# Helices against a DUF4168 domain: a tyrosine and its surroundings

A tyrosine, offering both an aromatic face and a hydrogen-bonding hydroxyl, stands out on the helical surface of this target, a DUF4168 domain-containing protein from Flavobacteriales. The binder is a 78-residue, three-helix miniprotein.

Target sequence: MLKSEKVKRVFLFVALLGTFGLFAQETSISDAELTNFATAYQKLQIQNQVTQQNMMKVIEDEGIGVERFSEIQQASMDPNKEIDATDKEKELHKKALAKLEKMQPELEKEINEQITSTGMTMEQFESLAKAIQQDPSLQKRLQAIIVKSQG

Starting binder sequence: SEIIVEIIIEEFEAGFFNALSKARNKKKRLNALTLFLSYYVKVQKALKEAKDPEEYYKKVLEILKEFREKMEKIIEED

Modelled complex:
């Protein structure tokens, strides 16, 4: 029965611990840059929750369950997997996928705008994400910024 | 332990957004988007099934590892 309020404020950090993160520790990254990154990420989290809910609704409205759609989709992306689905399920998956494909241009535009609205380019966001992933001290600084901004 | 669980979910989301920024064409972005949905569903299921935070951590870490491997293939394909 643990409270998780501070966890929401550190959302970015542990996800940024990649296999390559510990060999390049440099750069003085300012608190302002980290704050812009945190703001962009928080905006993206809200958008992502909305996007995932919309995708699930589209899939279910076509008459196929989200879990079943996911199984078929993953098999289709792997040339070594056979798709164990009925002709009807394949048809529903194809229709749902087509609708999700139509959502992509607007989603990409929205993601770009939410990042750039903070004053960062997409390249700067990616670079900061990689730097934070590689540097535990940046992770702690970002955590502190997020906690402070919500407190 | 709850804190670590939420951080792991954040790792998952950050990796997804970074992958989308790197996907050069519409097909790669669609594949990345639907792959993320697949793993988002798996994470939600792990939350419902796990009896305690330790079991949840183990499940989500495996989910993230698989997700990263598959996402890297999508992004790196030419």
């Amino acid at each position: 029965m643990l409270k998780s309020e501070k966890v929401k404020r550190v959302f970015l950090f542990v996800a940024l611990l990649g296999t390559f993160g510990l060999f390049a520790q440099e750069t003085s990254i300012s608190d302002a840059e980290l704050t812009n990154f945190a703001t962009a990420y928080q905006k993206l989290q809200i958008q992502n929750q909305v996007t995932q809910q919309n995708m699930m609704k589209v899939i279910e409205d076509e008459g196929i369950g989200v879990e079943r759609f996911s199984e078929i989709q993953q098999a289709s992306m792997d040339p070594n997997k056979e798709i164990d689905a009925t002709d009807k399920e394949k048809e529903l998956h194809k229709k749902a996928l087509a609708k999700l494909e139509k959502m992509q241009p607007e989603l990409e535009k929205e993601i770009n705008e939410q990042i750039t609205s903070t004053g960062m380019t997409m390249e700067q966001f990616e670079s900061l994400a990689k730097a934070i992933q590689q540097d535990p001290s940046l992770q702690k600084r970002l955590q502190a910024i997020i906690v402070k901004s919500q407190g | 332990s709850e804190i670590i669980v939420e951080i792991i979910i954040e790792e998952f989301e950050a990796g997804f957004f970074n992958a989308l920024s790197k996907a050069r064409n519409k097909k790669k972005r669609l594949n990345a988007l639907t792959l993320f949905l697949s793993y988002y569903v798996k994470v939600q299921k792990a939350l419902k099934e796990a009896k305690d935070p330790e079991e949840y951590y183990k499940k989500v870490l495996e989910i993230l590892k698989e997700f990263r491997e598959k996402m890297e293939k999508i992004i790196e394909e030419d």

The binder's first helix lies against that tyrosine, target Tyr41, while its second runs past target Met55, Gln73 and Leu100. All structures and effects described here come from computation, not from experiment. Each mutant is built on and compared with the template, the best design so far.

## The second helix and its neighbors

A mutant with threonine in place of Ile7, glutamine in place of Glu11 and phenylalanine in place of Leu33 is a far poorer predicted binder. It has no reliably modelled pose. Of the original residues, only Leu33 is well engaged, against target Met55 and Leu107. A ring may crowd that spot, but the mutations cannot be judged separately.

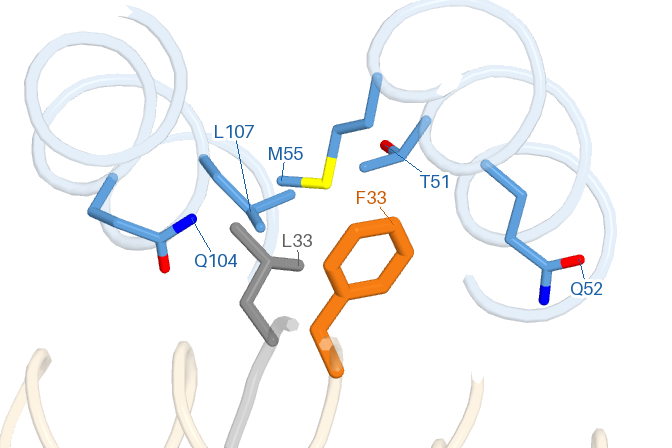
Phenylalanine in place of Leu33 near target Met55 and Leu107, with the old side chain gray, the new one orange and target residues blue. Dashes in these pictures mark polar contacts in a single prediction; the text counts only contacts that most of the models share.

Glutamine in place of Leu30 is predicted to be severely damaging. The leucine nestles among target Leu97, Leu100, Glu101 and Gln104, and without it no convincing complex forms in the model. A polar amide is probably ill suited to covering the target's leucines.

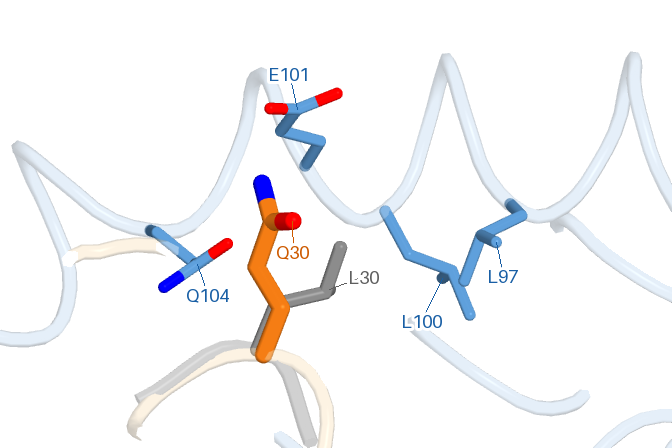
Glutamine in place of Leu30, overlaid on the template's pose, with target Leu97, Leu100, Glu101 and Gln104.

With serine in place of Leu30, tyrosine in place of Leu33 and histidine in place of Leu37, predicted binding is greatly reduced. The pose is again uncertain. Leu37 normally meets target Met55 and Val66, so all three mutations bring polar groups to greasy contacts, though their shares of the loss are unknown.

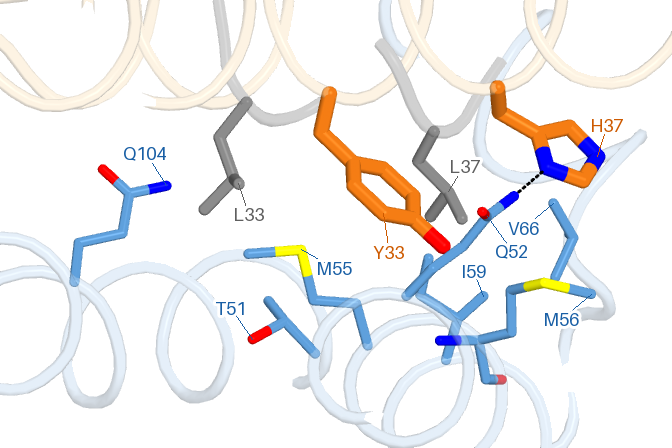
Tyrosine in place of Leu33 and histidine in place of Leu37, near target Met55, Val66 and Gln104.

## Around target Tyr41 and Asn48

Serine in place of Ala14 is predicted to be tolerated. The binder shifts and the alanine's contact with target Tyr41 lapses, suggesting that it contributes little. The template stays.

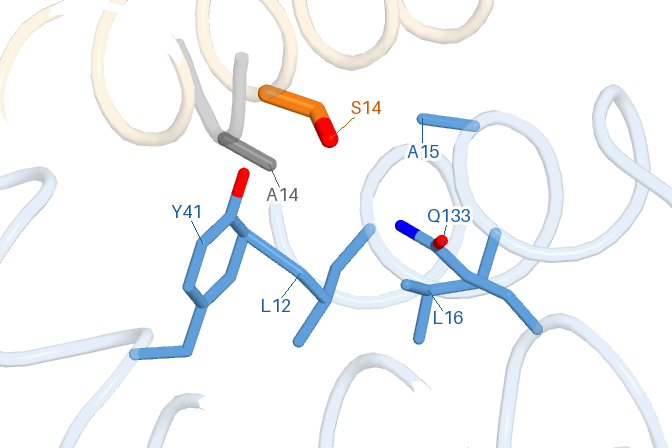
Serine in place of Ala14, with target Leu16, Tyr41 and Gln133.

Tyrosine in place of Phe36 is predicted to boost binding, and this mutant becomes the template. Either ring rests against target Asn48 and Gln52, whose amides plausibly suit an added hydroxyl. The binder also moves, bringing its Leu47 against target Leu2, so the gain may not be purely local.

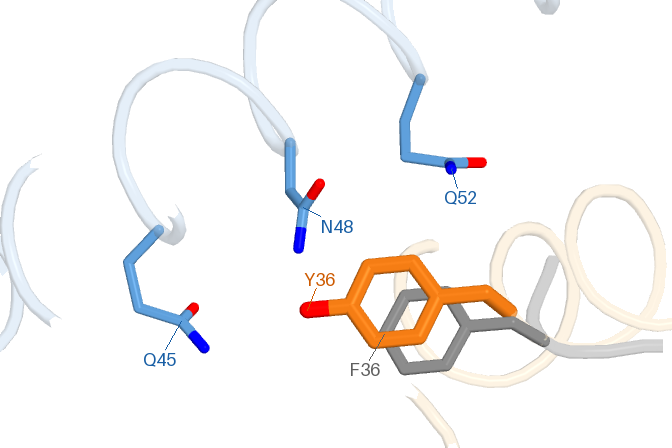
Tyrosine in place of Phe36, beside target Gln45, Asn48 and Gln52.

Predicted binding is improved by tyrosine in place of Phe17, which is also carried forward. The phenylalanine contacts target Tyr41 and Leu44. In an adjusted pose, the tyrosine lies against target Leu44, Asn48 and Met122 and hydrogen-bonds to the Leu44 backbone. A large ring with a polar tip seems to fit this mixed surface.

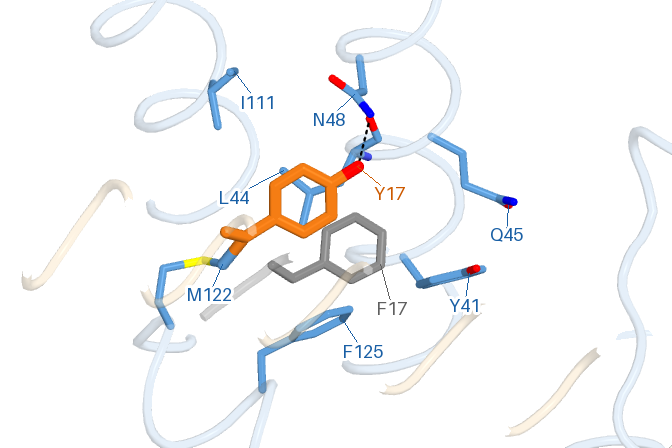
Tyrosine in place of Phe17, among target Tyr41, Leu44, Asn48 and Met122.

## Aliphatic side chains on the second helix

Leucine in place of Val41 leaves predicted binding essentially unchanged and is not retained. The longer side chain reaches target Val66 as well as Glu67, but binder Tyr17 loses its hydrogen bond and other first-helix contacts slip, perhaps cancelling any gain.

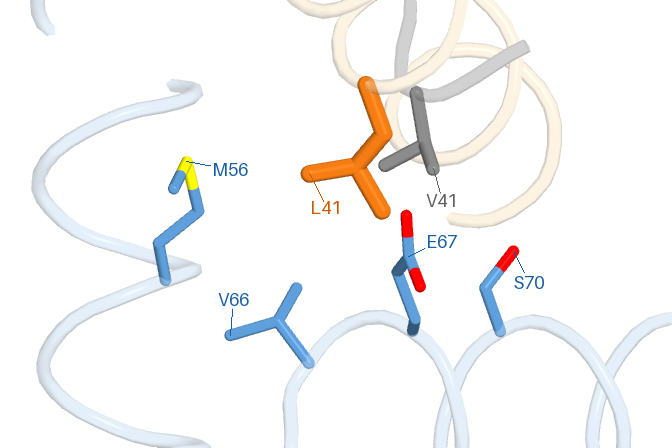
Leucine in place of Val41, near target Val66 and Glu67.

Isoleucine in place of Leu30 is predicted to diminish binding sharply. It still meets target Leu97, Leu100 and Glu101 but misses Gln104, and the binder resettles, loosening its Tyr17 and Ser21. Since both glutamine and this isomer fare badly, the site appears to require leucine's shape as well as its hydrophobicity.

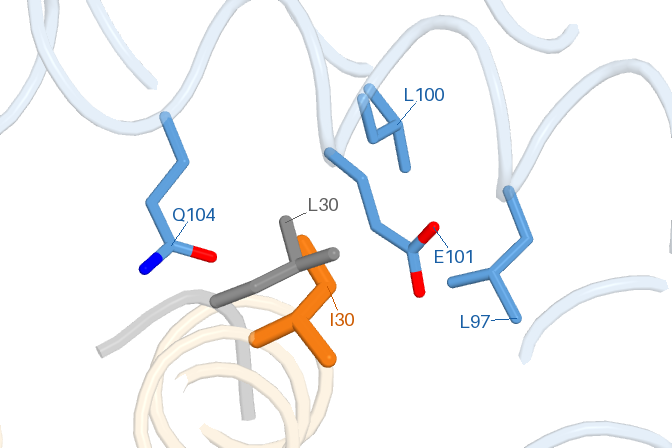
Isoleucine in place of Leu30, with target Leu97, Leu100, Glu101 and Gln104.

## The start of the first helix and the third helix

Combining glutamine in place of Ile7, valine in place of Ile9 and alanine in place of Pro53 gives a much poorer predicted binder. In the current template, Ile7 has come to rest against target Phe13, Gln133 and Gln139, and glutamine keeps none of these contacts. Binder Ile9 only grazes target Tyr41, and Pro53 has no lasting partner.

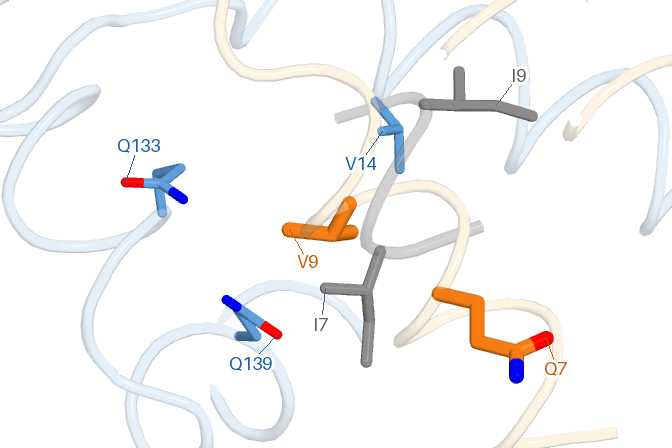
Glutamine in place of Ile7 and valine in place of Ile9, with the template overlaid on the new pose, near target Val14, Gln133 and Gln139.

On its own, glutamine in place of Ile7 is predicted to be damaging, though less so than the triple mutant. The same contacts vanish and the binder shifts, suggesting that position 7 needs a nonpolar side chain. The larger loss in the triple mutant implies a cost from its other mutations, which their sparse contacts do not explain.

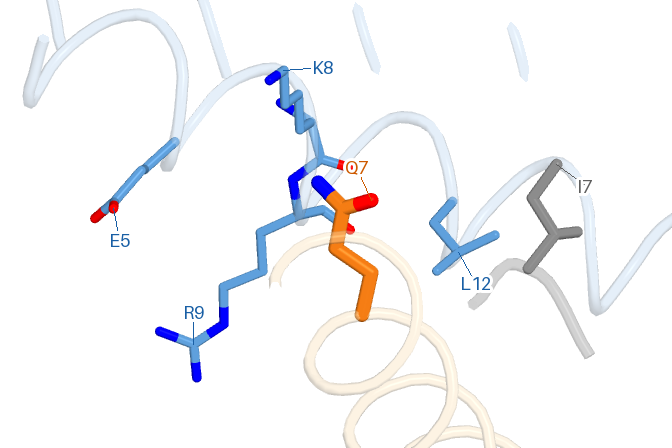
Glutamine in place of Ile7, with the template overlaid on the new pose, near target Glu5, Lys8, Arg9 and Leu12.

Isoleucine in place of Phe67 is predicted to be neutral, so the template stands. Contact with target Gln74 fades while the first helix gains contacts elsewhere. This third-helix ring appears dispensable.

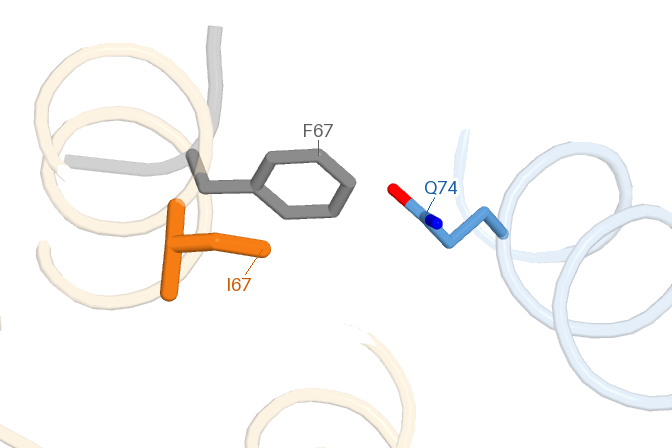
Isoleucine in place of Phe67, beside target Gln74.

## Along the face of the first helix

Predicted binding is reduced by aspartate in place of Glu10, methionine in place of Glu11 and lysine in place of Tyr56. The shorter aspartate leaves target Phe13 and hardly reaches Tyr41. Methionine gives up Glu11's packing against target Lys130 and Gln133 and its hydrogen bond to the latter. Position 56 has no stable target contact either way, so the first two mutations are the likelier causes.

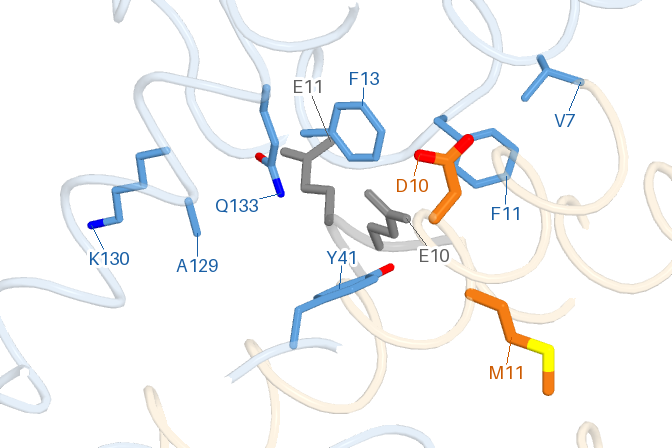
Aspartate in place of Glu10 and methionine in place of Glu11, with target Phe13, Tyr41, Lys130 and Gln133.

The mutant with alanine in place of Ile3 is a poorer predicted binder. The isoleucine merely brushes target Leu16, which hardly accounts for the result. The pose changes, however, and binder Leu20, Lys26 and Tyr40 lose packing, so the effect may be indirect.

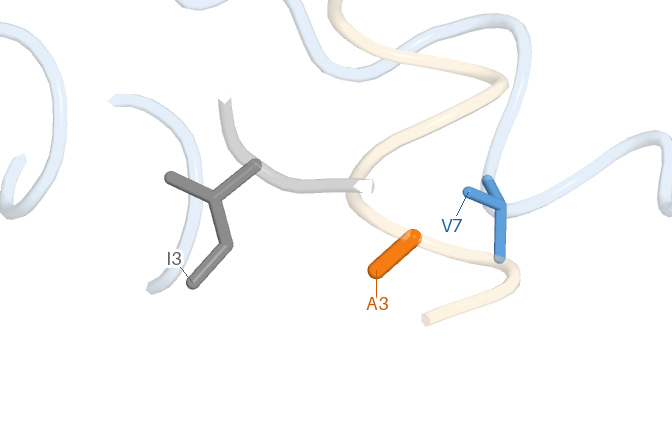
Alanine in place of Ile3, with the template overlaid on the new pose, near target Val7.

Glutamine in place of Phe16 is predicted to be tolerated, without displacing the template. The ring only skims target Asn48, while the glutamine finds target Ile111. This peripheral position seems not to need an aromatic group.

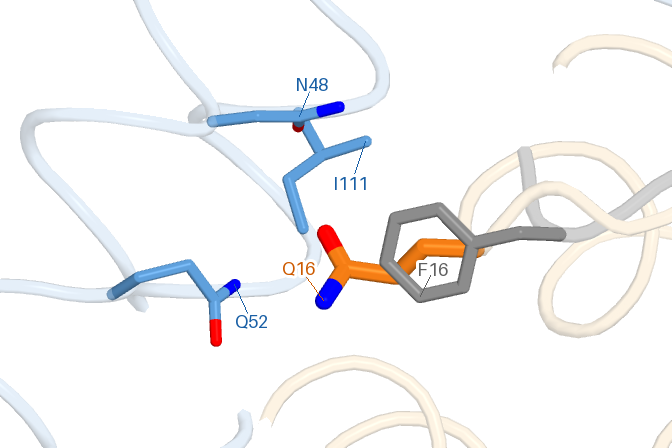
Glutamine in place of Phe16, with target Asn48, Gln52 and Ile111.

With proline in place of Glu11, predicted binding is strongly reduced. The contacts with target Lys130 and Gln133 disappear, and in the altered pose binder Leu30 parts from target Gln104. Proline also lacks the backbone NH that a helix uses, so distortion probably compounds the loss.

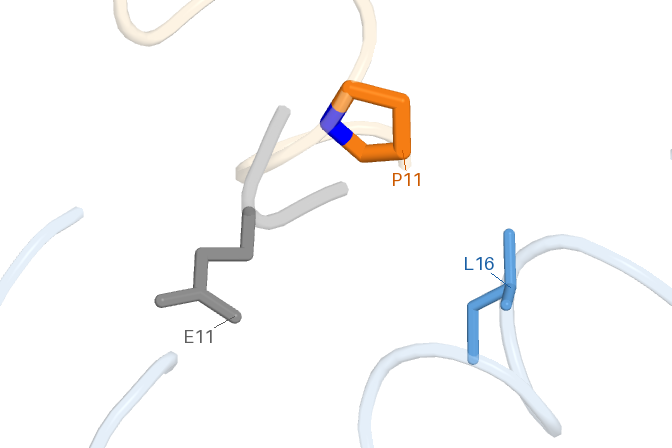
Proline in place of Glu11, with the template overlaid on the new pose, near target Leu16.

Together, glutamine in place of Glu6, methionine in place of Ile9 and leucine in place of Tyr17 are predicted to diminish binding. Position 6 loses target Phe11, and position 9 its faint touch on target Tyr41. Leucine makes only glancing contact with target Tyr41 and Leu44, where tyrosine spans Leu44, Asn48 and Met122. Losing the ring is a plausible cause, though it is not isolated here.

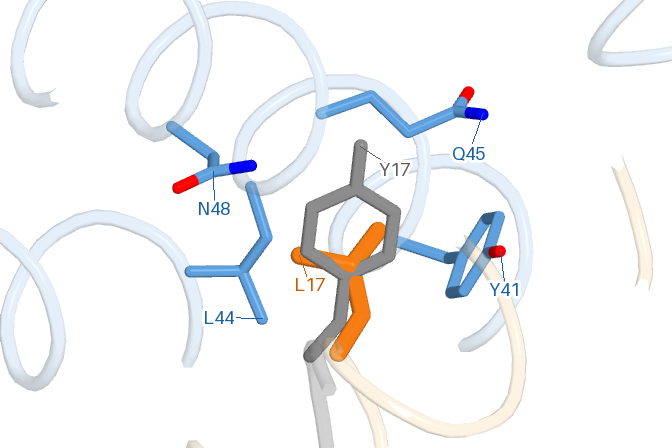
Leucine in place of Tyr17, with the template overlaid on the new pose, near target Tyr41, Leu44 and Asn48.

A mutant with alanine in place of Ile4, methionine in place of Ile7 and glutamine in place of Glu10 is a better predicted binder and becomes the template. Position 4 stays clear of the target. Methionine preserves the contacts with target Phe13, Gln133 and Gln139, while the uncharged glutamine keeps target Tyr41 and exchanges Phe13 for Phe37. No single mutation can take the credit. Binder Tyr17 gains target Phe125 but loses its backbone hydrogen bond, which therefore seems inessential.

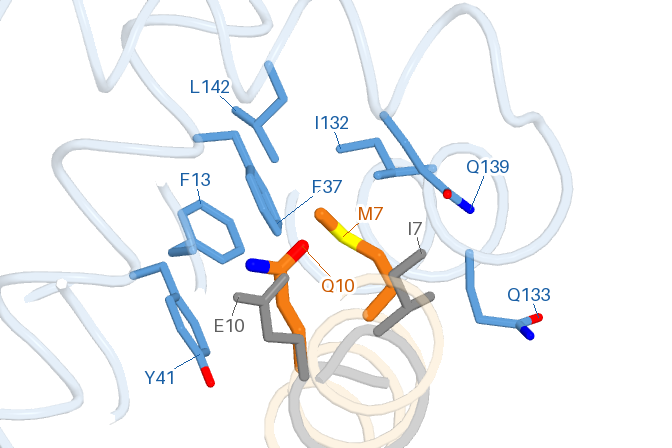
Methionine in place of Ile7 and glutamine in place of Glu10, among target Phe13, Phe37, Tyr41, Gln133 and Gln139.

## The whole interface

The best design overall carries Ala4, Met7, Gln10, Tyr17 and Tyr36. It is a far better predicted binder than the starting design, with a confidently modelled interface.

Final binder sequence: SEIAVEMIIQEFEAGFYNALSKARNKKKRLNALTLYLSYYVKVQKALKEAKDPEEYYKKVLEILKEFREKMEKIIEED

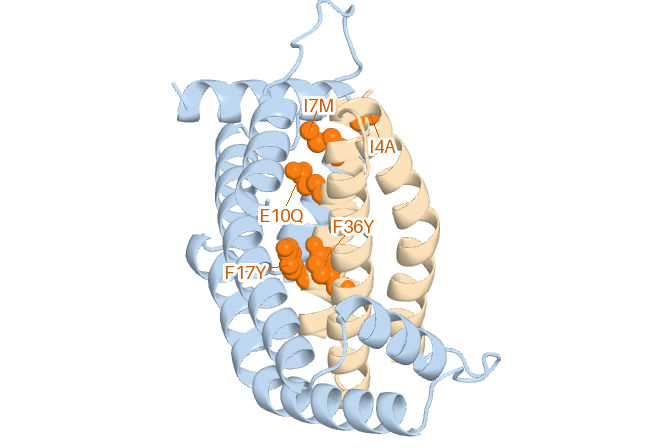
The final complex, with the target pale blue, the binder pale orange and side chains that differ from the start as orange spheres.

On the binder's second helix, the predictions favor leucine specifically at position 30, against target Leu97 and Leu100. They also favor tyrosine at 36, which in the final model hydrogen-bonds to target Asn48. Leucines at 33 and 37 are prudent to keep, although they were changed only in combinations.

On the first helix, they favor tyrosine at 17, against target Leu44, Ile111 and Phe125, and isoleucine or methionine at 7, against target Phe13. Less certainly, they favor glutamine or glutamate at 10, beside target Tyr41, and glutamate at 11, beside target Lys130 and Gln133. Binder positions 14, 16, 41 and 67 accept the substitutions tried.

The changes to avoid, by these predictions, are polar side chains at binder positions 7 and 30, β-branching at 30, shortening Ile3 to alanine, and proline within the first helix.